We started from a 94-residue helical minibinder, modelled against an ABC transporter ATP-binding protein from Microbacteriaceae.

The target sequence: MTDGGTHRMILEVQGLGKTMGAVGVLRDVSFTINAGEVVGLVGPNGAGKTTLMRTLAGLYEPSHGSALVLGHAIGTTGARRALSLMPEEPDLYPGLSVVEHVRLIERLSGSPRIESLGPSLLERYGLSDKQDLLPHQLSQGMRRKLALVLALLKGAGLLLLDEPFNGLDAVSVRELRNEVRRLAEEGCGVLLSMHGLTELERIADRAVILHAGRIAHIARLGRDDLEGQPPLEDVYLRVVGALRDDDD

The starting design: MSEKEKESAEYVANLIINFIKRVKKSDGDEEALEKVLYFLNKTVVGQPELLKFLKYIGENEDNEEIKRLVKLLEEYKGADKEERIKLVKEYLKE

Predicted structure:
């Protein structure tokens, strides 16, 4: 029996920077995610959350610094195999049907051990009766559900979810929350962003507060065993308030 | 390369070929170009091992459509944005 309490690092980020044009969007970001951890990424619009996720996923080349995903440098094939990204905007193939998306990812990721994983994910997120539809024939919420199914189907050790709850109905939010916790219990590391601080506290073990491309604070969150910790909203407002006074 | 990997590569090759055939039948040449560029950008960036498997199938099959696809993908991977547009435009004409 493997030790489920190992502290294996899934993600290690060291001084990561990204400049886009003349703007330093990420400015020396450093943090880690261990196996089984769910880490929330919060901050105002423009703080660099999406740029961070895209850089970790290898869609952007960092300007300086480094990051390792399961020991593989970002941007390499090894890192890309080790992670899945669900971007904020659905990133779908316009000419492929729902089922063709699933089959493409299954073939590209290697055969899953459970033959029914694709069909069961489609059923879970209400897409079974839409298998022959193209993305433009789906509602925005359904396109986001498909993007989520594709990210989960890959079975990667690191999951990067950029605003994954946007556009989901209440049932789908509950199913995603349960899925994220289940994957973390199985050893997956998760980085997710969202605007709802109360909802983040329900799912995440820690929150990374990002401001102007820097980590302003890392808050520990306890879903069941928080001990004397202020609500995330209070921590966030204190941290953001102090930084706004300095930025003037 | 396993039999399962061969079957998966062949399925993906045919899926891509059929996708391109479908977009070629549309009235809008520019729309077809955009869809194929989008597809290839996602595929080339996100799935570099696919090209290795497709190349094997193209070299070991007498399927001219797969050979043509593999040539496009190999050239596409090494090309800048403007050359990628030219490659896809040329591929869609044939």

Every structure and binding effect here came from computation, and none was measured in a laboratory.

The binder's first helix laid Y11, L15 and F19 along a target surface formed by L96, E100, R103 and R107, with R22 forming a salt bridge to E100. Its second helix brought Y38, F39 and K42 against the target loop running from D91 to L96. Further along, binder residues Q47 and L50 touched the target's L108.

We begin with Q47->D, which was predicted to diminish binding. The glutamine, in a binder loop, had rested against the target's L108, and with aspartate there was no reliable pose. A shorter, charged side chain may have been a poor neighbour for leucine.

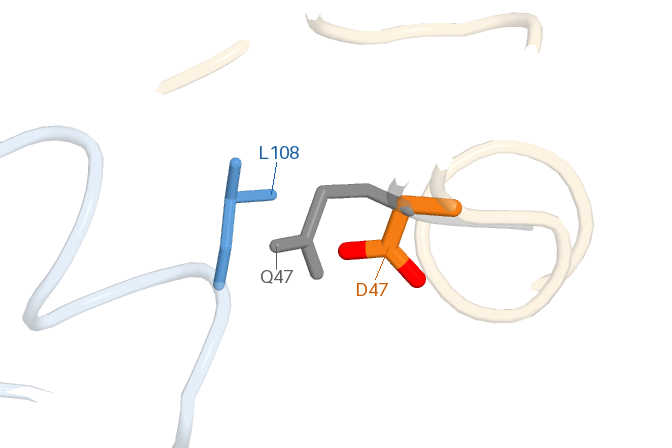
Q47->D laid onto the earlier design's pose near target L108, with the old side chain gray, the new one orange and target residues blue. Only one of the repeated predictions is pictured each time, with dashes for its possible hydrogen bonds; the text counts only contacts that most of the models share.

With F19->W, in the first helix, computed binding went down. The phenylalanine had lain against the target's G95 and L96, whereas the tryptophan mutant could not be placed with confidence. Perhaps the larger ring did not fit so close to the loop's backbone.

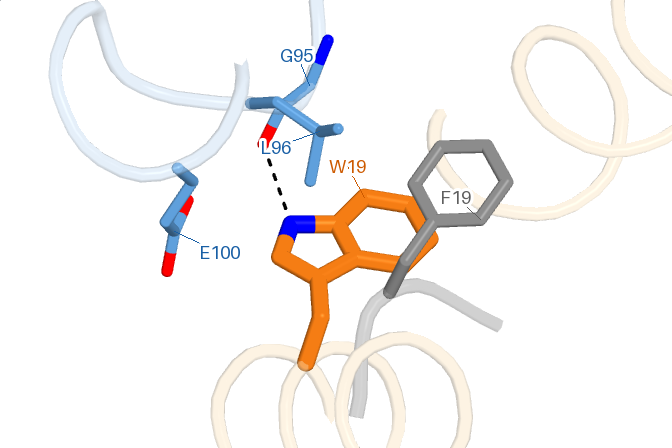
F19->W with target G95, L96 and E100.

One turn back along that helix, L15->F made a far better predicted binder. Leucine had touched the target's L96 and E100; phenylalanine kept both and reached L104 as well. The ring probably filled the hydrophobic space between the target leucines more completely. Elsewhere, the binder's T43 gained contact with L108, while V12 lost contact with R107. This mutant became the best design so far, and we carried F15 forward.

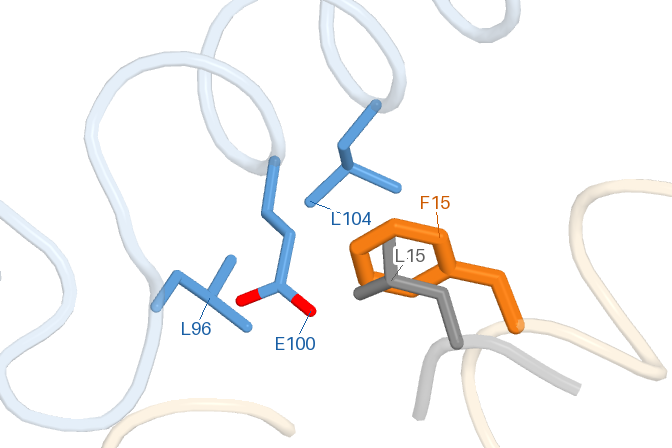
L15->F with target L96, E100 and L104.

Next came T43->M, in the second helix, and the modelled interface deteriorated sharply. Threonine had hydrogen-bonded to the target's Y93 and leaned on L108. Methionine gave up both and touched L104 instead, while the binder's E49 picked up target T77. The new contacts apparently could not replace a small side chain offering both a hydroxyl and a methyl group. We kept threonine.

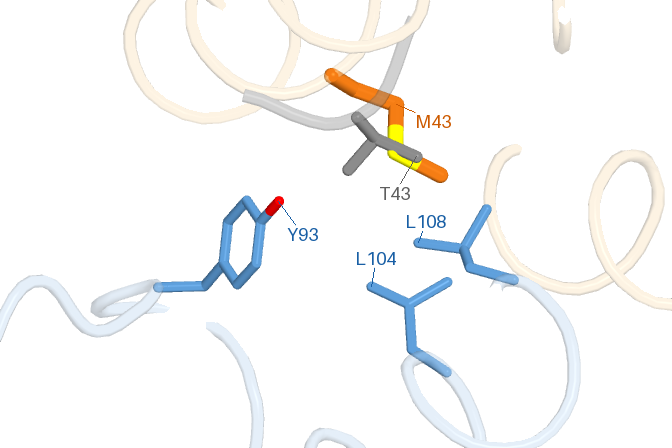
T43->M with target Y93, L104 and L108.

F15->W was predicted to diminish binding greatly. Where phenylalanine had nestled among the target's L96, E100 and L104, tryptophan left the complex without a dependable pose. The likely reading is that this space had room for a single ring but not a fused pair.

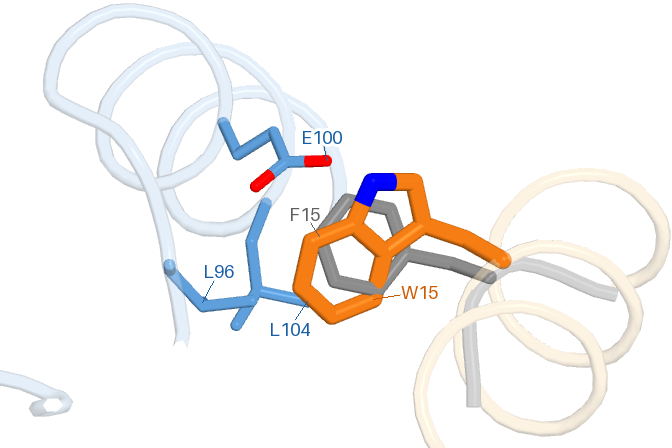
F15->W laid onto the earlier design's pose, with target L96, E100 and L104.

The double mutant F15->Y/Y38->Q was a much poorer predicted binder than the best design so far, and its placement was uncertain. The first change added a hydroxyl to a ring that had sat against target leucines. The second removed a ring that had covered the target's Y93 and P94 and hydrogen-bonded to D91. Either could have been costly, and this mutant cannot separate them.

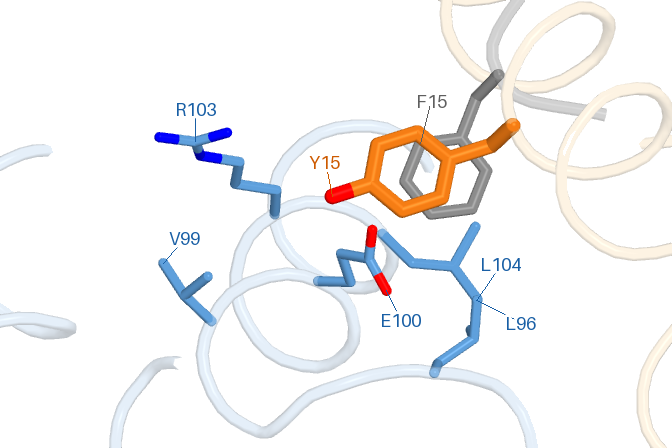
F15->Y with target L96, V99, E100, R103 and L104.

Computed binding fell steeply for R22->N/Q47->Y, again with no trustworthy pose. The binder's R22 had made a salt bridge to the target's E100 and a hydrogen bond to the backbone of G95. Asparagine is neutral and was probably too short to stand in for it. Meanwhile, tyrosine put a bulky ring where Q47 had met target L108. How the loss divided between the changes is unknown.

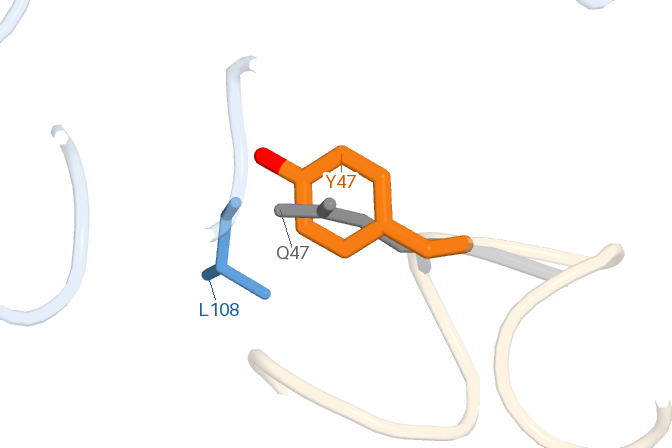
Q47->Y laid onto the earlier design's pose, with target L108.

With Y11->K, the modelled interface deteriorated badly. This first-helix tyrosine had lain against the target's R103 and R107, and the lysine mutant found no convincing pose. Aromatic rings pair well with arginine, so the change plausibly traded a favourable surface for repulsion between positive charges.

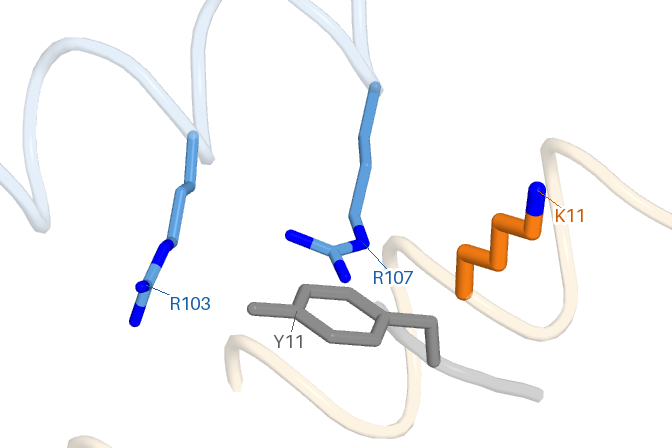
Y11->K with target R103 and R107.

In the second helix, K42->Y sent computed binding far down. Lysine had formed a salt bridge with the target's D91, hydrogen-bonded to its backbone and rested against Y93. The mutant could not be positioned reliably, which suggests that a rigid, neutral ring was no substitute for a flexible chain ending in a positive charge.

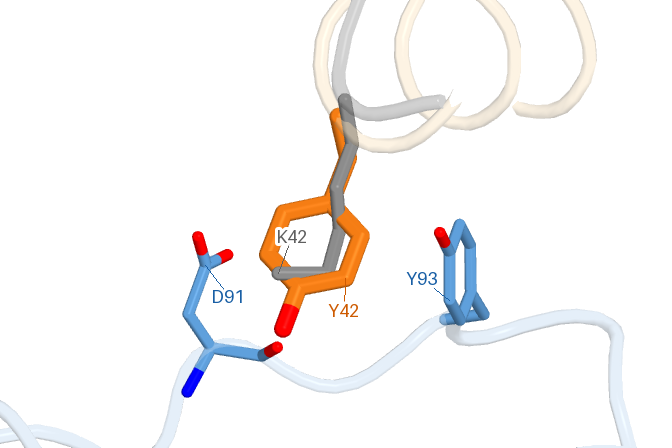
K42->Y laid onto the earlier design's pose, with target D91 and Y93.

V12->G also produced a much poorer predicted binder. In the best design so far, this valine touched the target's L108; with glycine, no secure pose emerged. Removing the side chain took away hydrophobic surface, and glycine's flexibility may also have loosened the first helix.

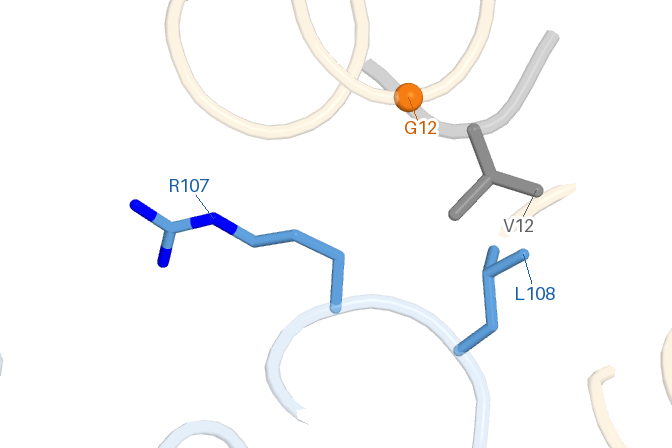
V12->G with target R107 and L108.

Next door, Y11->W was predicted to boost binding. Tryptophan kept the tyrosine's contacts with the target's R103 and R107 and extended to L104. Its broader aromatic face seemed to suit the arginines while covering some leucine too, consistent with the predicted cost of putting lysine here. W11 joined F15 in the best design so far.

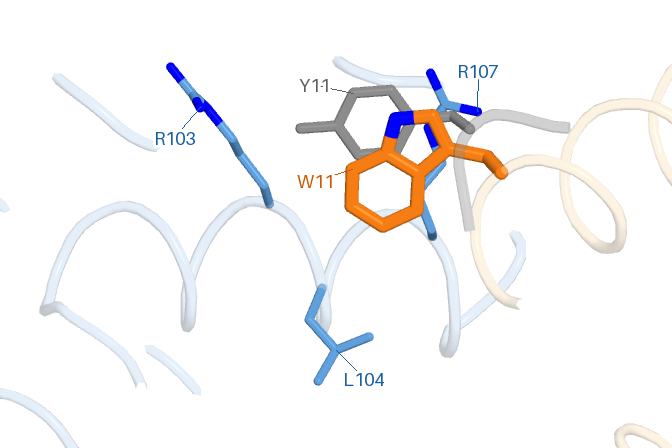
Y11->W with target R103, L104 and R107.

On that background, F19->M made computed binding drop a long way. Methionine still touched the target's L96 but lost G95, and the binder's Y38 lost a contact with target L92. Taken with the tryptophan mutant, this suggested a site that wanted a flat ring of about phenylalanine's size against the glycine. F19 stayed.

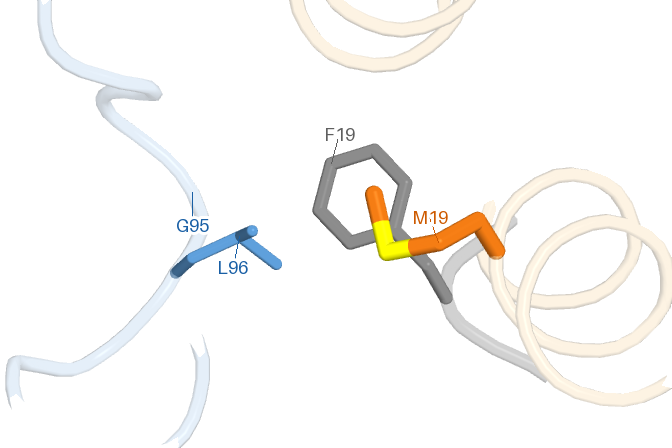
F19->M with target G95 and L96.

With V12->I/Y38->F, the modelled interface improved. Valine had touched the target's L108, whereas isoleucine lay against R107. At binder position 38, removing the hydroxyl cost the hydrogen bonds to D91 and the backbone of L92, yet the ring sat against D91, L92, Y93 and P94. The binder's L50 also lost contact with L108.

Those hydrogen bonds were evidently dispensable in this combination, though we cannot say which change brought the gain. Both went forward into the best design so far.

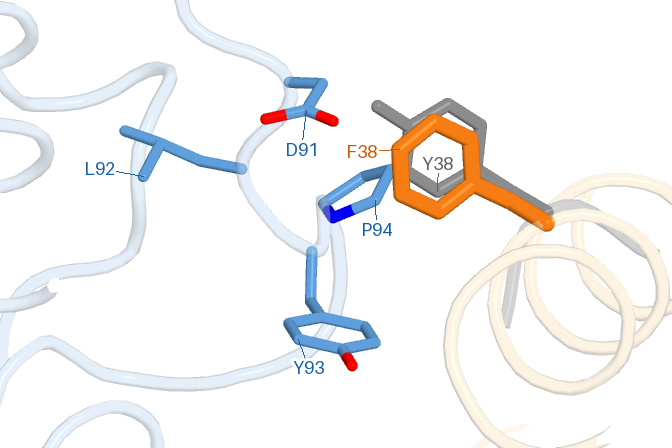
Y38->F with target D91, L92, Y93 and P94.

The pair R22->M/G46->A was predicted to diminish binding substantially. Methionine lost the arginine's bonds to the target's E100 and G95. At the end of the second helix, glycine's backbone had hydrogen-bonded to target R80, and alanine's did not. Neither new residue held a steady contact, and the binder's F15 and K35 lost touch with E100 and P94, respectively. Both mutants lacking R22 had now fared badly, but each carried another change, so the case for arginine remained indirect.

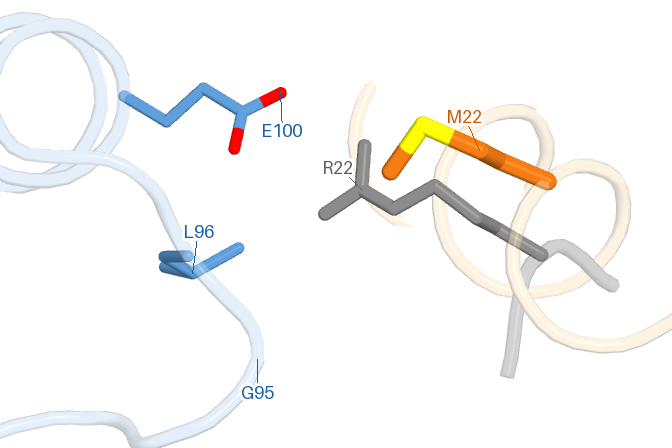
R22->M with target G95, L96 and E100.

K4->Q left computed binding essentially unchanged. Neither side chain, near the start of the first helix, made lasting contact with the target, which probably explains the indifference. The change was not carried forward.

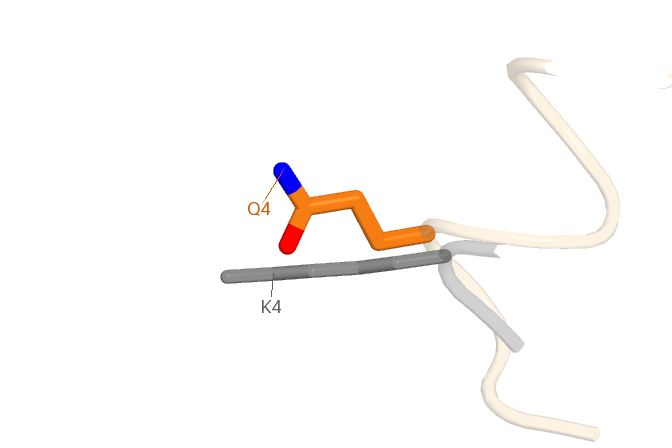
K4->Q, with no target residue close enough to be drawn.

K35->A gave a poorer predicted binder. This second-helix lysine had lain against the target's P94 and G95, while alanine only grazed G95, and the binder's F38 lost contact with L92. Lysine had made no salt bridge here, so its value may have been a long hydrocarbon stem covering the turn of the loop.

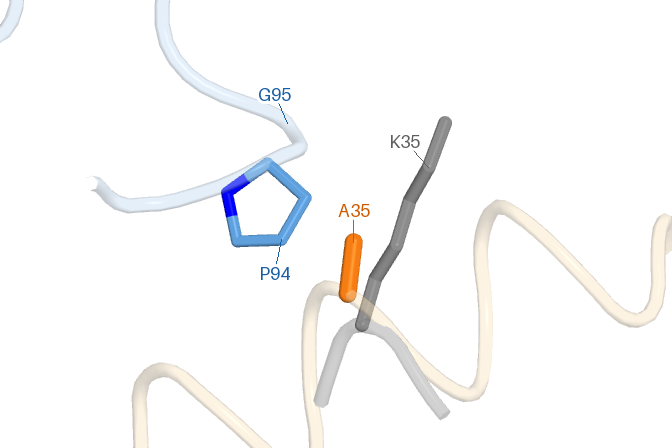
K35->A with target P94 and G95.

The best design overall therefore carried Y11->W/V12->I/L15->F/Y38->F. It was a far better predicted binder than the starting design, with a confidently modelled interface.

Its sequence: MSEKEKESAEWIANFIINFIKRVKKSDGDEEALEKVLFFLNKTVVGQPELLKFLKYIGENEDNEEIKRLVKLLEEYKGADKEERIKLVKEYLKE

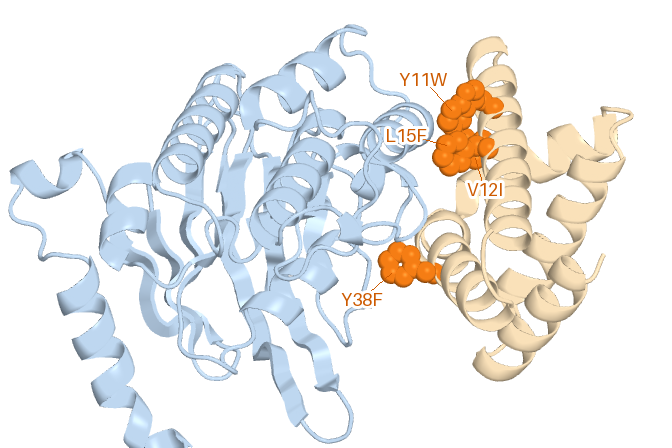
The whole final complex, with the target pale blue, the binder pale orange and side chains that differ from the start as orange spheres.

So what did this target want? The predictions favoured aromatic rings along the binder's first helix, each sized to its site: tryptophan at 11 against the target's R103, L104 and R107, phenylalanine at 15 among L96, E100 and L104, and phenylalanine at 19 over G95 and L96. A branched hydrophobic residue suited position 12. On the second helix, the favoured design covered the target loop with F38 and the long side chain of K35. F39 lay against Y93, L96 and L104 but was never varied.

Around that core, the predictions favoured keeping the polar anchors: binder K42 paired with target D91, and T43 hydrogen-bonded to Y93. On less direct evidence, they also favoured R22 paired with E100, and glycine at 46 with its backbone bonded to R80.

They argued against tryptophan at 15 or 19, methionine at 19 or 43, and a neutral ring at 42. They likewise disfavoured a positive charge at 11 facing the target's arginines, aspartate at 47 near L108, and stripping back the side chains at 12 or 35.